User: The target is a Mn-dependent DtxR family transcriptional regulator from Amorphus: MHLTDQEFDVLAALARLHNDHGEYIAADTLAGTVSGSDRRVVANVLHGLSDKQCVEFDDQDRVTITEAGAAALKAI
The starting minibinder is: MDFLKVDRILMNVFKAAKVKDPNRLTNLALRYLFKHPNDPEGRAKVLEELAKYPEDLYTILEATEELIKEYPDAEPIQNFAKDLRKAIEKYV
Where do they meet?

Expert: All structures and binding effects here are computed, not measured. The mostly helical target site offers acidic Asp5, Asp9 and Asp20, basic Arg16, and nonpolar Phe8, Ala12 and Leu73. The binder engages it mainly through its first two helices.

User: How do the binder substitutions Arg8→His, Met11→Glu and Phe34→Val affect binding?

Expert: Predicted binding strength drops sharply. In the parent sequence, Arg8 pairs with target Asp20, Met11 rests against target Arg16, and Phe34 against target Phe8. The mutant cannot be placed reliably, so its contacts are unknown.

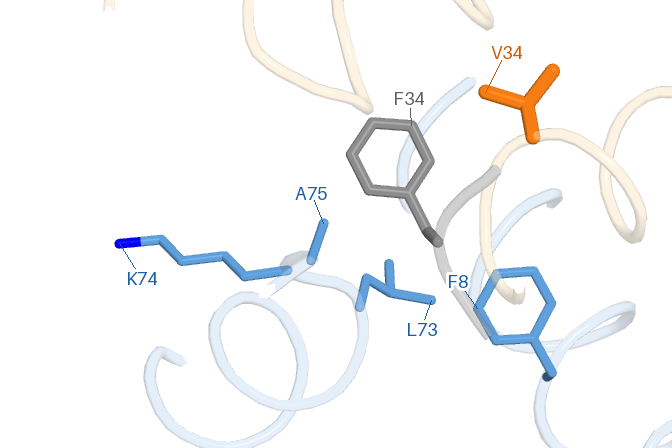
Phe34→Val overlaid on the parent pose near target Phe8 and Leu73, with the old side chain gray, the new one orange and target residues blue. Each close-up shows one of several predicted models, with close polar atoms joined by dashes; the text counts only contacts that most of the models share.

User: Is the Val6→Ser, Arg8→Lys, Ile77→Tyr mutant a stronger binder?

Expert: No, it is predicted to be much weaker, with no dependable pose. Lysine keeps the charge facing target Asp20. Binder Val6 and Ile77 make no steady target contact, so replacing them may disturb the binder's own fold.

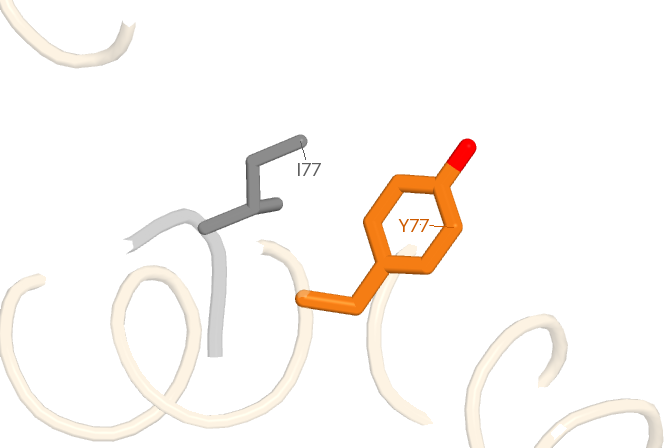
Ile77→Tyr overlaid on the parent pose, with no target residue close enough to show.

User: If the parent sequence acquires Arg8→Gln, Leu30→His and Lys45→Ala, which way does binding move?

Expert: Far downward, by prediction, and the pose is uncertain. The charges pairing with target Asp20 and Asp5 are removed, and a more polar ring replaces the leucine against target Phe8. Any of these could contribute.

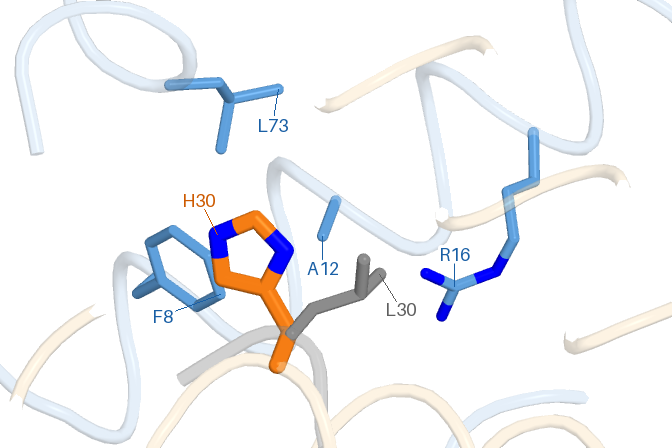
Leu30→His near target Phe8, Ala12, Arg16 and Leu73.

User: Identify the impact of Asp21→His and Asn27→Lys.

Expert: Computed binding falls steeply. Binder Asp21 originally hydrogen-bonds to target Ser35, and Asn27 to target Arg16 and the Asp9 backbone. No trustworthy pose emerges, but lysine could plausibly repel that arginine.

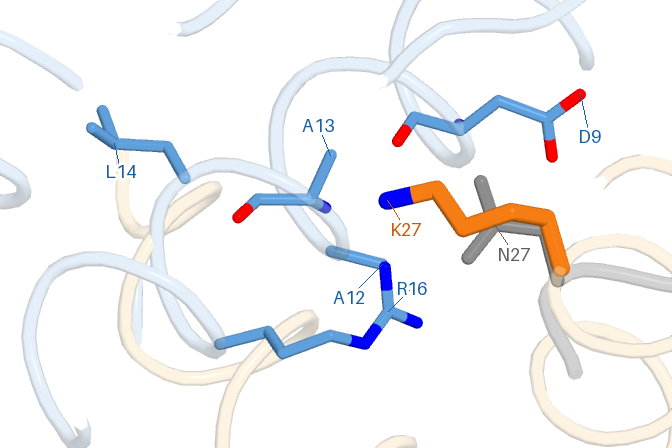
Asn27→Lys overlaid on the parent pose near target Asp9 and Arg16.

User: Do Asp7→Gln and Arg31→Gln make a stronger binder?

Expert: No, a far weaker one is predicted. Gln7 still lies against target Arg16 and hydrogen-bonds to the Ala12 backbone, while Gln31 hydrogen-bonds to target Asp9. These neutral contacts apparently cannot replace the salt bridges to target Arg16, Asp5 and Asp9. Binder Asn27 also loses its bond to Arg16.

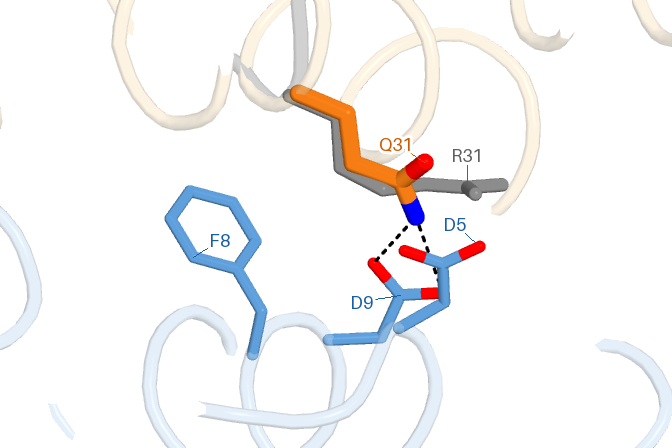
Arg31→Gln beside target Asp5, Phe8 and Asp9.

User: Where would binding go with Leu4→Tyr, Asn23→Tyr and Arg31→Gly?

Expert: It is expected to go far down, with no reliable placement. Bulky rings replace the leucine against target Ala15 and Asn19 and the asparagine bonded to target Arg16. Glycine cannot pair with target Asp5 or Asp9 and may also loosen the binder's second helix.

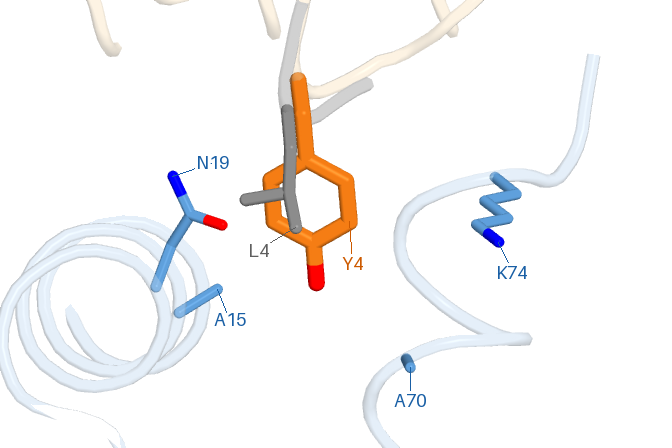
Leu4→Tyr near target Ala15 and Asn19.

User: What is the effect of Arg8→Ile, Lys35→Glu and Pro37→Leu?

Expert: Modelled binding decreases greatly. Binder Arg8 and Lys35 originally pair with target Asp20 and Asp5, while Pro37 touches target Ile76. The new contacts are unresolved, but removing one positive charge and reversing another probably suits these acids poorly.

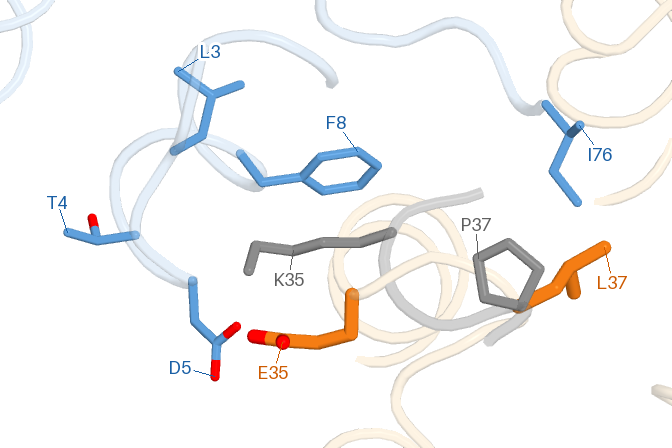
Lys35→Glu and Pro37→Leu overlaid on the parent pose near target Asp5, Phe8 and Ile76.

User: Is the Arg8→Tyr, Leu30→Lys, Phe34→Leu mutant stronger?

Expert: No, it is computed to be much weaker and has no convincing pose. It gives up the charge facing target Asp20 and alters both Leu30 and Phe34, which cover target Phe8. Burying lysine there would probably be costly.

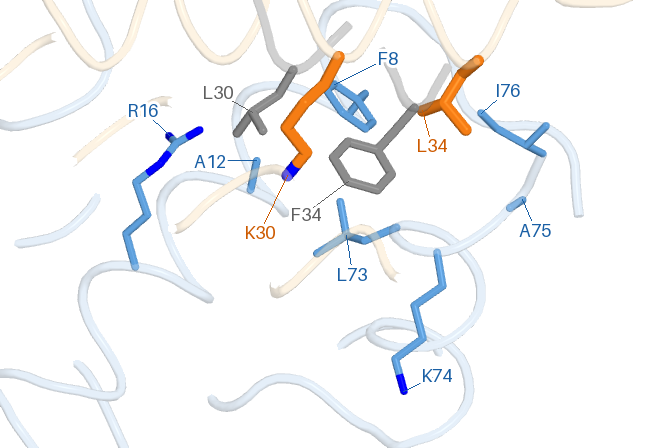
Phe34→Leu and Leu30→Lys near target Phe8, Ala12 and Leu73.

User: Suppose the parent sequence takes Phe3→Val, Asn23→Ser and Pro37→Leu. Which way does binding move?

Expert: Steeply downward, as modelled. Binder Phe3 sits against target Ala12 and Leu73, whereas valine only grazes Leu73. Ser23 loses the hydrogen bond to target Arg16, and Leu37 scarcely reaches target Ile76. Valine and serine seem too short, though their individual effects are unknown.

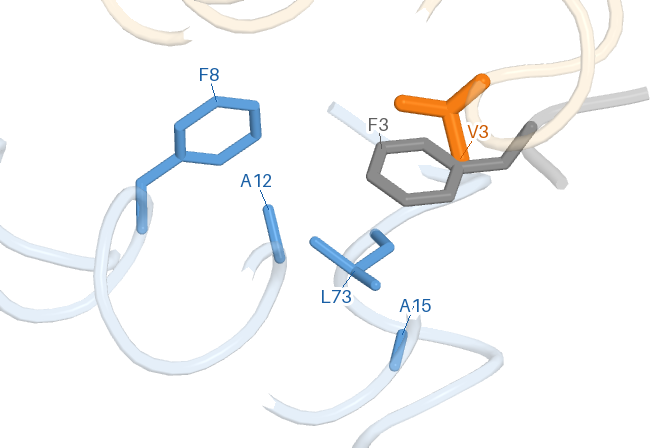
Phe3→Val near target Phe8, Ala12 and Leu73.

User: Identify the impact of Asp7→Lys, Phe34→Met and Lys35→Pro.

Expert: Predicted binding weakens greatly, leaving the pose undetermined. A positive charge replaces the acid paired with target Arg16, and a ring against target Phe8 disappears. Proline removes the side chain paired with target Asp5 and may distort the binder's helix.

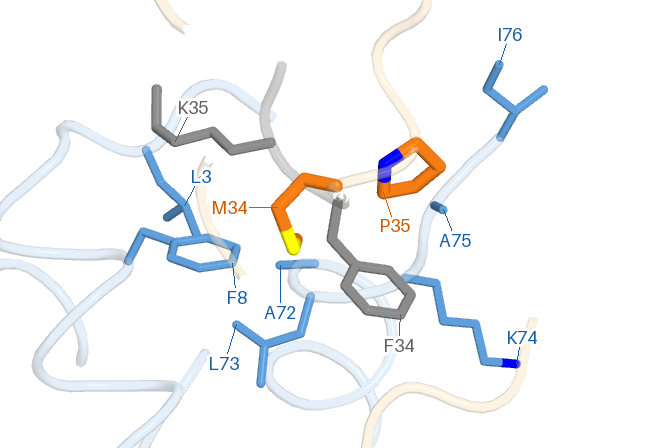
Phe34→Met and Lys35→Pro overlaid on the parent pose near target Leu3, Phe8 and Leu73.

User: Does the Thr26→Trp, Phe34→Tyr mutant bind more strongly?

Expert: No, predicted binding is far weaker. Binder Thr26 only brushes target Arg16, while tryptophan presses against target Ala12, Ala13 and Arg16. Tyr34 stays on target Phe8. However, binder Asn27 loses its bond to target Arg16 and Leu4 leaves target Ala15, suggesting that added bulk displaces useful contacts.

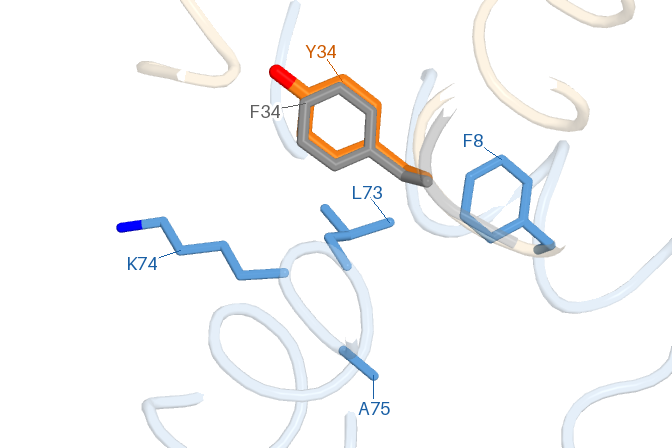
Phe34→Tyr near target Phe8 and Leu73.

User: Which direction would Asp7→Arg and Asn23→Leu take binding?

Expert: A large fall is expected. Both original residues hold target Arg16, by a salt bridge and a hydrogen bond respectively. The mutant's geometry is uncertain, but arginine should repel that partner, and leucine's side chain cannot hydrogen-bond.

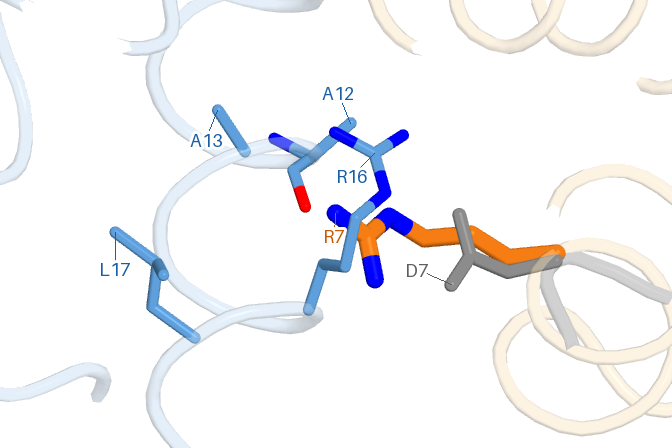
Asp7→Arg overlaid on the parent pose near target Ala12 and Arg16.

User: What do Arg31→Met and His36→Lys do to binding?

Expert: Predicted binding strength increases, and this mutant becomes the parent sequence. Met31 keeps the packing against target Asp5 and Phe8 but gives up arginine's salt bridges to Asp5 and Asp9. Lys36 pairs with target Asp5, which histidine hardly reaches, while binder Lys45 lets go of it. Dividing packing and charge between positions 31 and 36 may help, but neither substitution is tested alone.

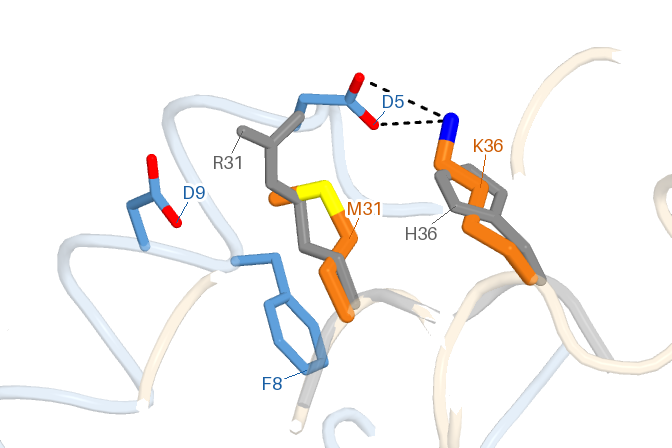
Arg31→Met and His36→Lys beside target Asp5, Phe8 and Asp9.

User: Is the Leu4→Phe, Leu30→Tyr mutant stronger than this parent?

Expert: No, it is modelled as much weaker, without a credible pose. Binder Leu4 fits against target Ala15 and Asn19, and Leu30 against target Phe8. Aromatic rings may be too large for one or both spots.

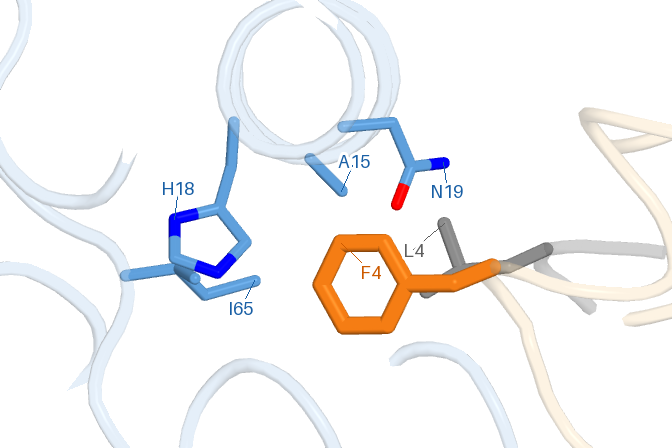
Leu4→Phe near target Ala15, His18 and Asn19.

User: If the parent sequence acquires Leu4→Ile and Met31→Arg, where does binding go?

Expert: Sharply down, by prediction. Arg31 regains its salt bridges to target Asp5 and Asp9, but Ile4 only skims target Ala15 and Asn19, and binder Arg8 loses target Asp20. Isoleucine's branching near the backbone may unseat the first helix, although the restored arginine could also contribute.

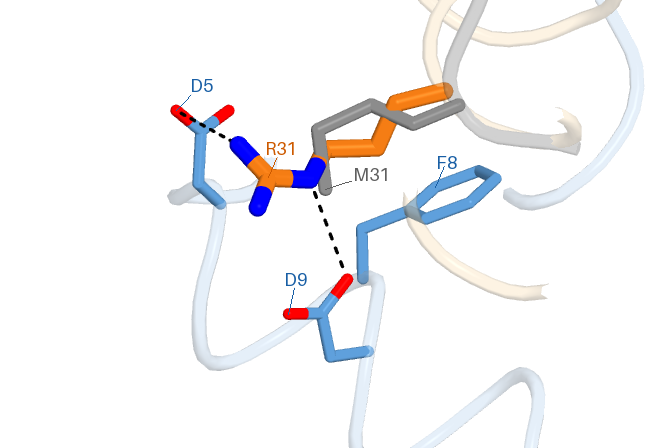
Met31→Arg beside target Asp5, Phe8 and Asp9.

User: Identify the impact of Arg8→Lys, Lys36→Tyr and Tyr53→Phe.

Expert: Computed binding strength increases, making this the new parent sequence. Lys8 preserves the salt bridge to target Asp20. Tyr36 trades a salt bridge with target Asp5 for a hydrogen bond and packing, and binder Lys45 pairs with that acid again. Phe53 has no steady target contact. Fuller engagement of Asp5 may explain the gain, though no substitution is isolated. Tolerance of Lys8 here also suggests that Val6→Ser or Ile77→Tyr lies behind the earlier Lys8 mutant's decline.

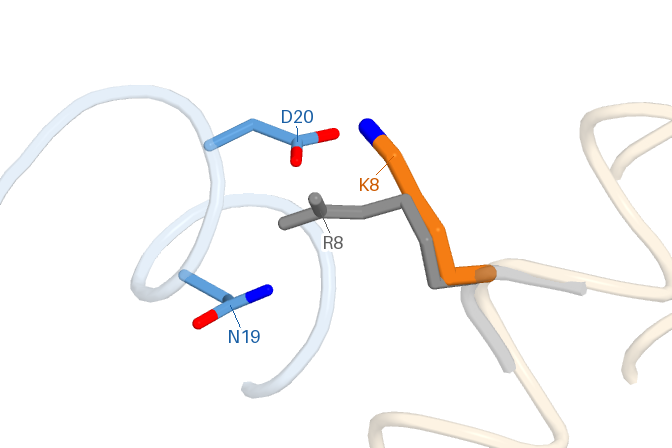
Arg8→Lys beside target Asn19 and Asp20.

User: Do Asn27→Ala, Leu30→Val and Pro37→Asn give a stronger binder?

Expert: No, a far weaker one is expected. Ala27 cannot make asparagine's hydrogen bonds to target Asp9 and Arg16, and binder Asn23 and Thr26 also lose their hold on Arg16. Val30 still meets target Phe8, while Asn37 hardly reaches target Ile76. The broken polar network is a plausible cause.

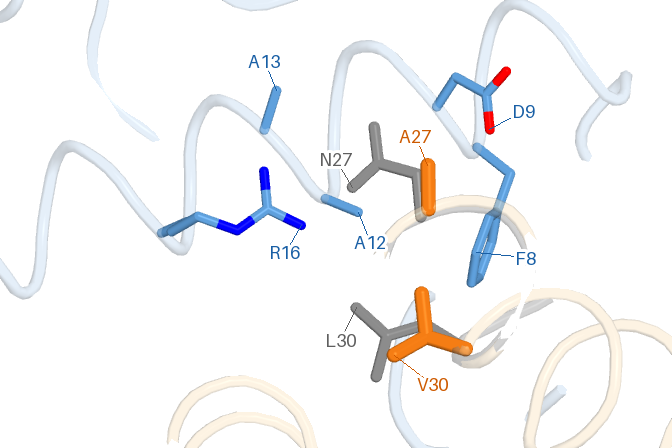
Asn27→Ala and Leu30→Val near target Phe8, Asp9 and Arg16.

User: Which way would binding move with Leu30→Met and Asn38→Leu?

Expert: Downward, according to the prediction. Met30 keeps the contact with target Phe8, and Leu38 loses asparagine's faint touch on target Ile76. Packing also lapses between binder Thr26 and target Arg16, and between binder Asn27 and target Asp9, perhaps because the second helix shifts.

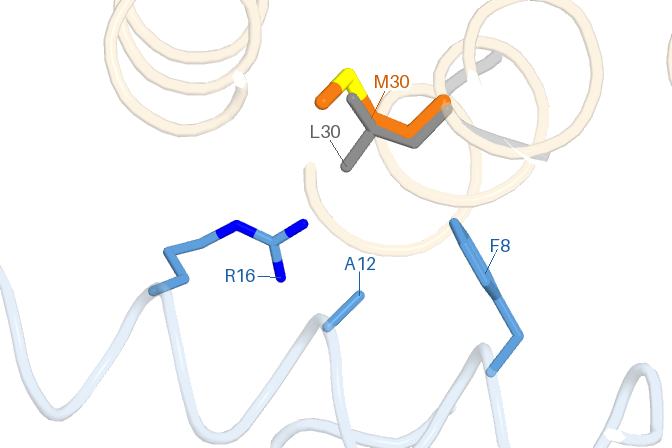
Leu30→Met near target Phe8, Ala12 and Arg16.

User: Which design is best overall?

Expert: The one carrying Arg8→Lys, Arg31→Met, His36→Tyr and Tyr53→Phe, which is predicted to bind far better than the start: MDFLKVDKILMNVFKAAKVKDPNRLTNLALMYLFKYPNDPEGRAKVLEELAKFPEDLYTILEATEELIKEYPDAEPIQNFAKDLRKAIEKYV

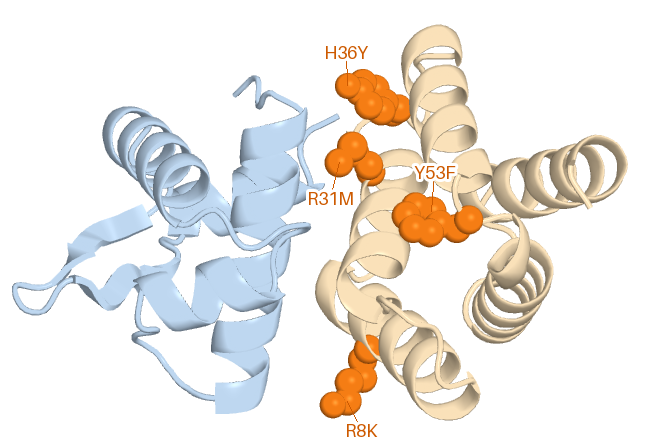
The final complex, with the target pale blue, the binder pale orange and side chains that differ from the start as orange spheres.

User: What does this target want from a binder?

Expert: The predictions favor an acid at binder position 7 and asparagines at 23 and 27 around target Arg16, with Asn27 also bonding to target Asp9. They favor positive charge at binder position 8 for target Asp20, and at 35 and 45 for target Asp5, where binder Tyr36 adds a hydrogen bond. Nonpolar binder residues Phe3, Leu30 and Met31 cover target Phe8, and Leu4 fits against target Ala15 and Asn19.

Because the substitutions come in groups, rules for single positions remain inferences. Still, the predictions argue against positive charge at binder positions 7 and 27, losing the hydrogen bonds at 23 and 27, shrinking Phe3, putting polar groups at 30, and adding large rings at 4, 26 or 30.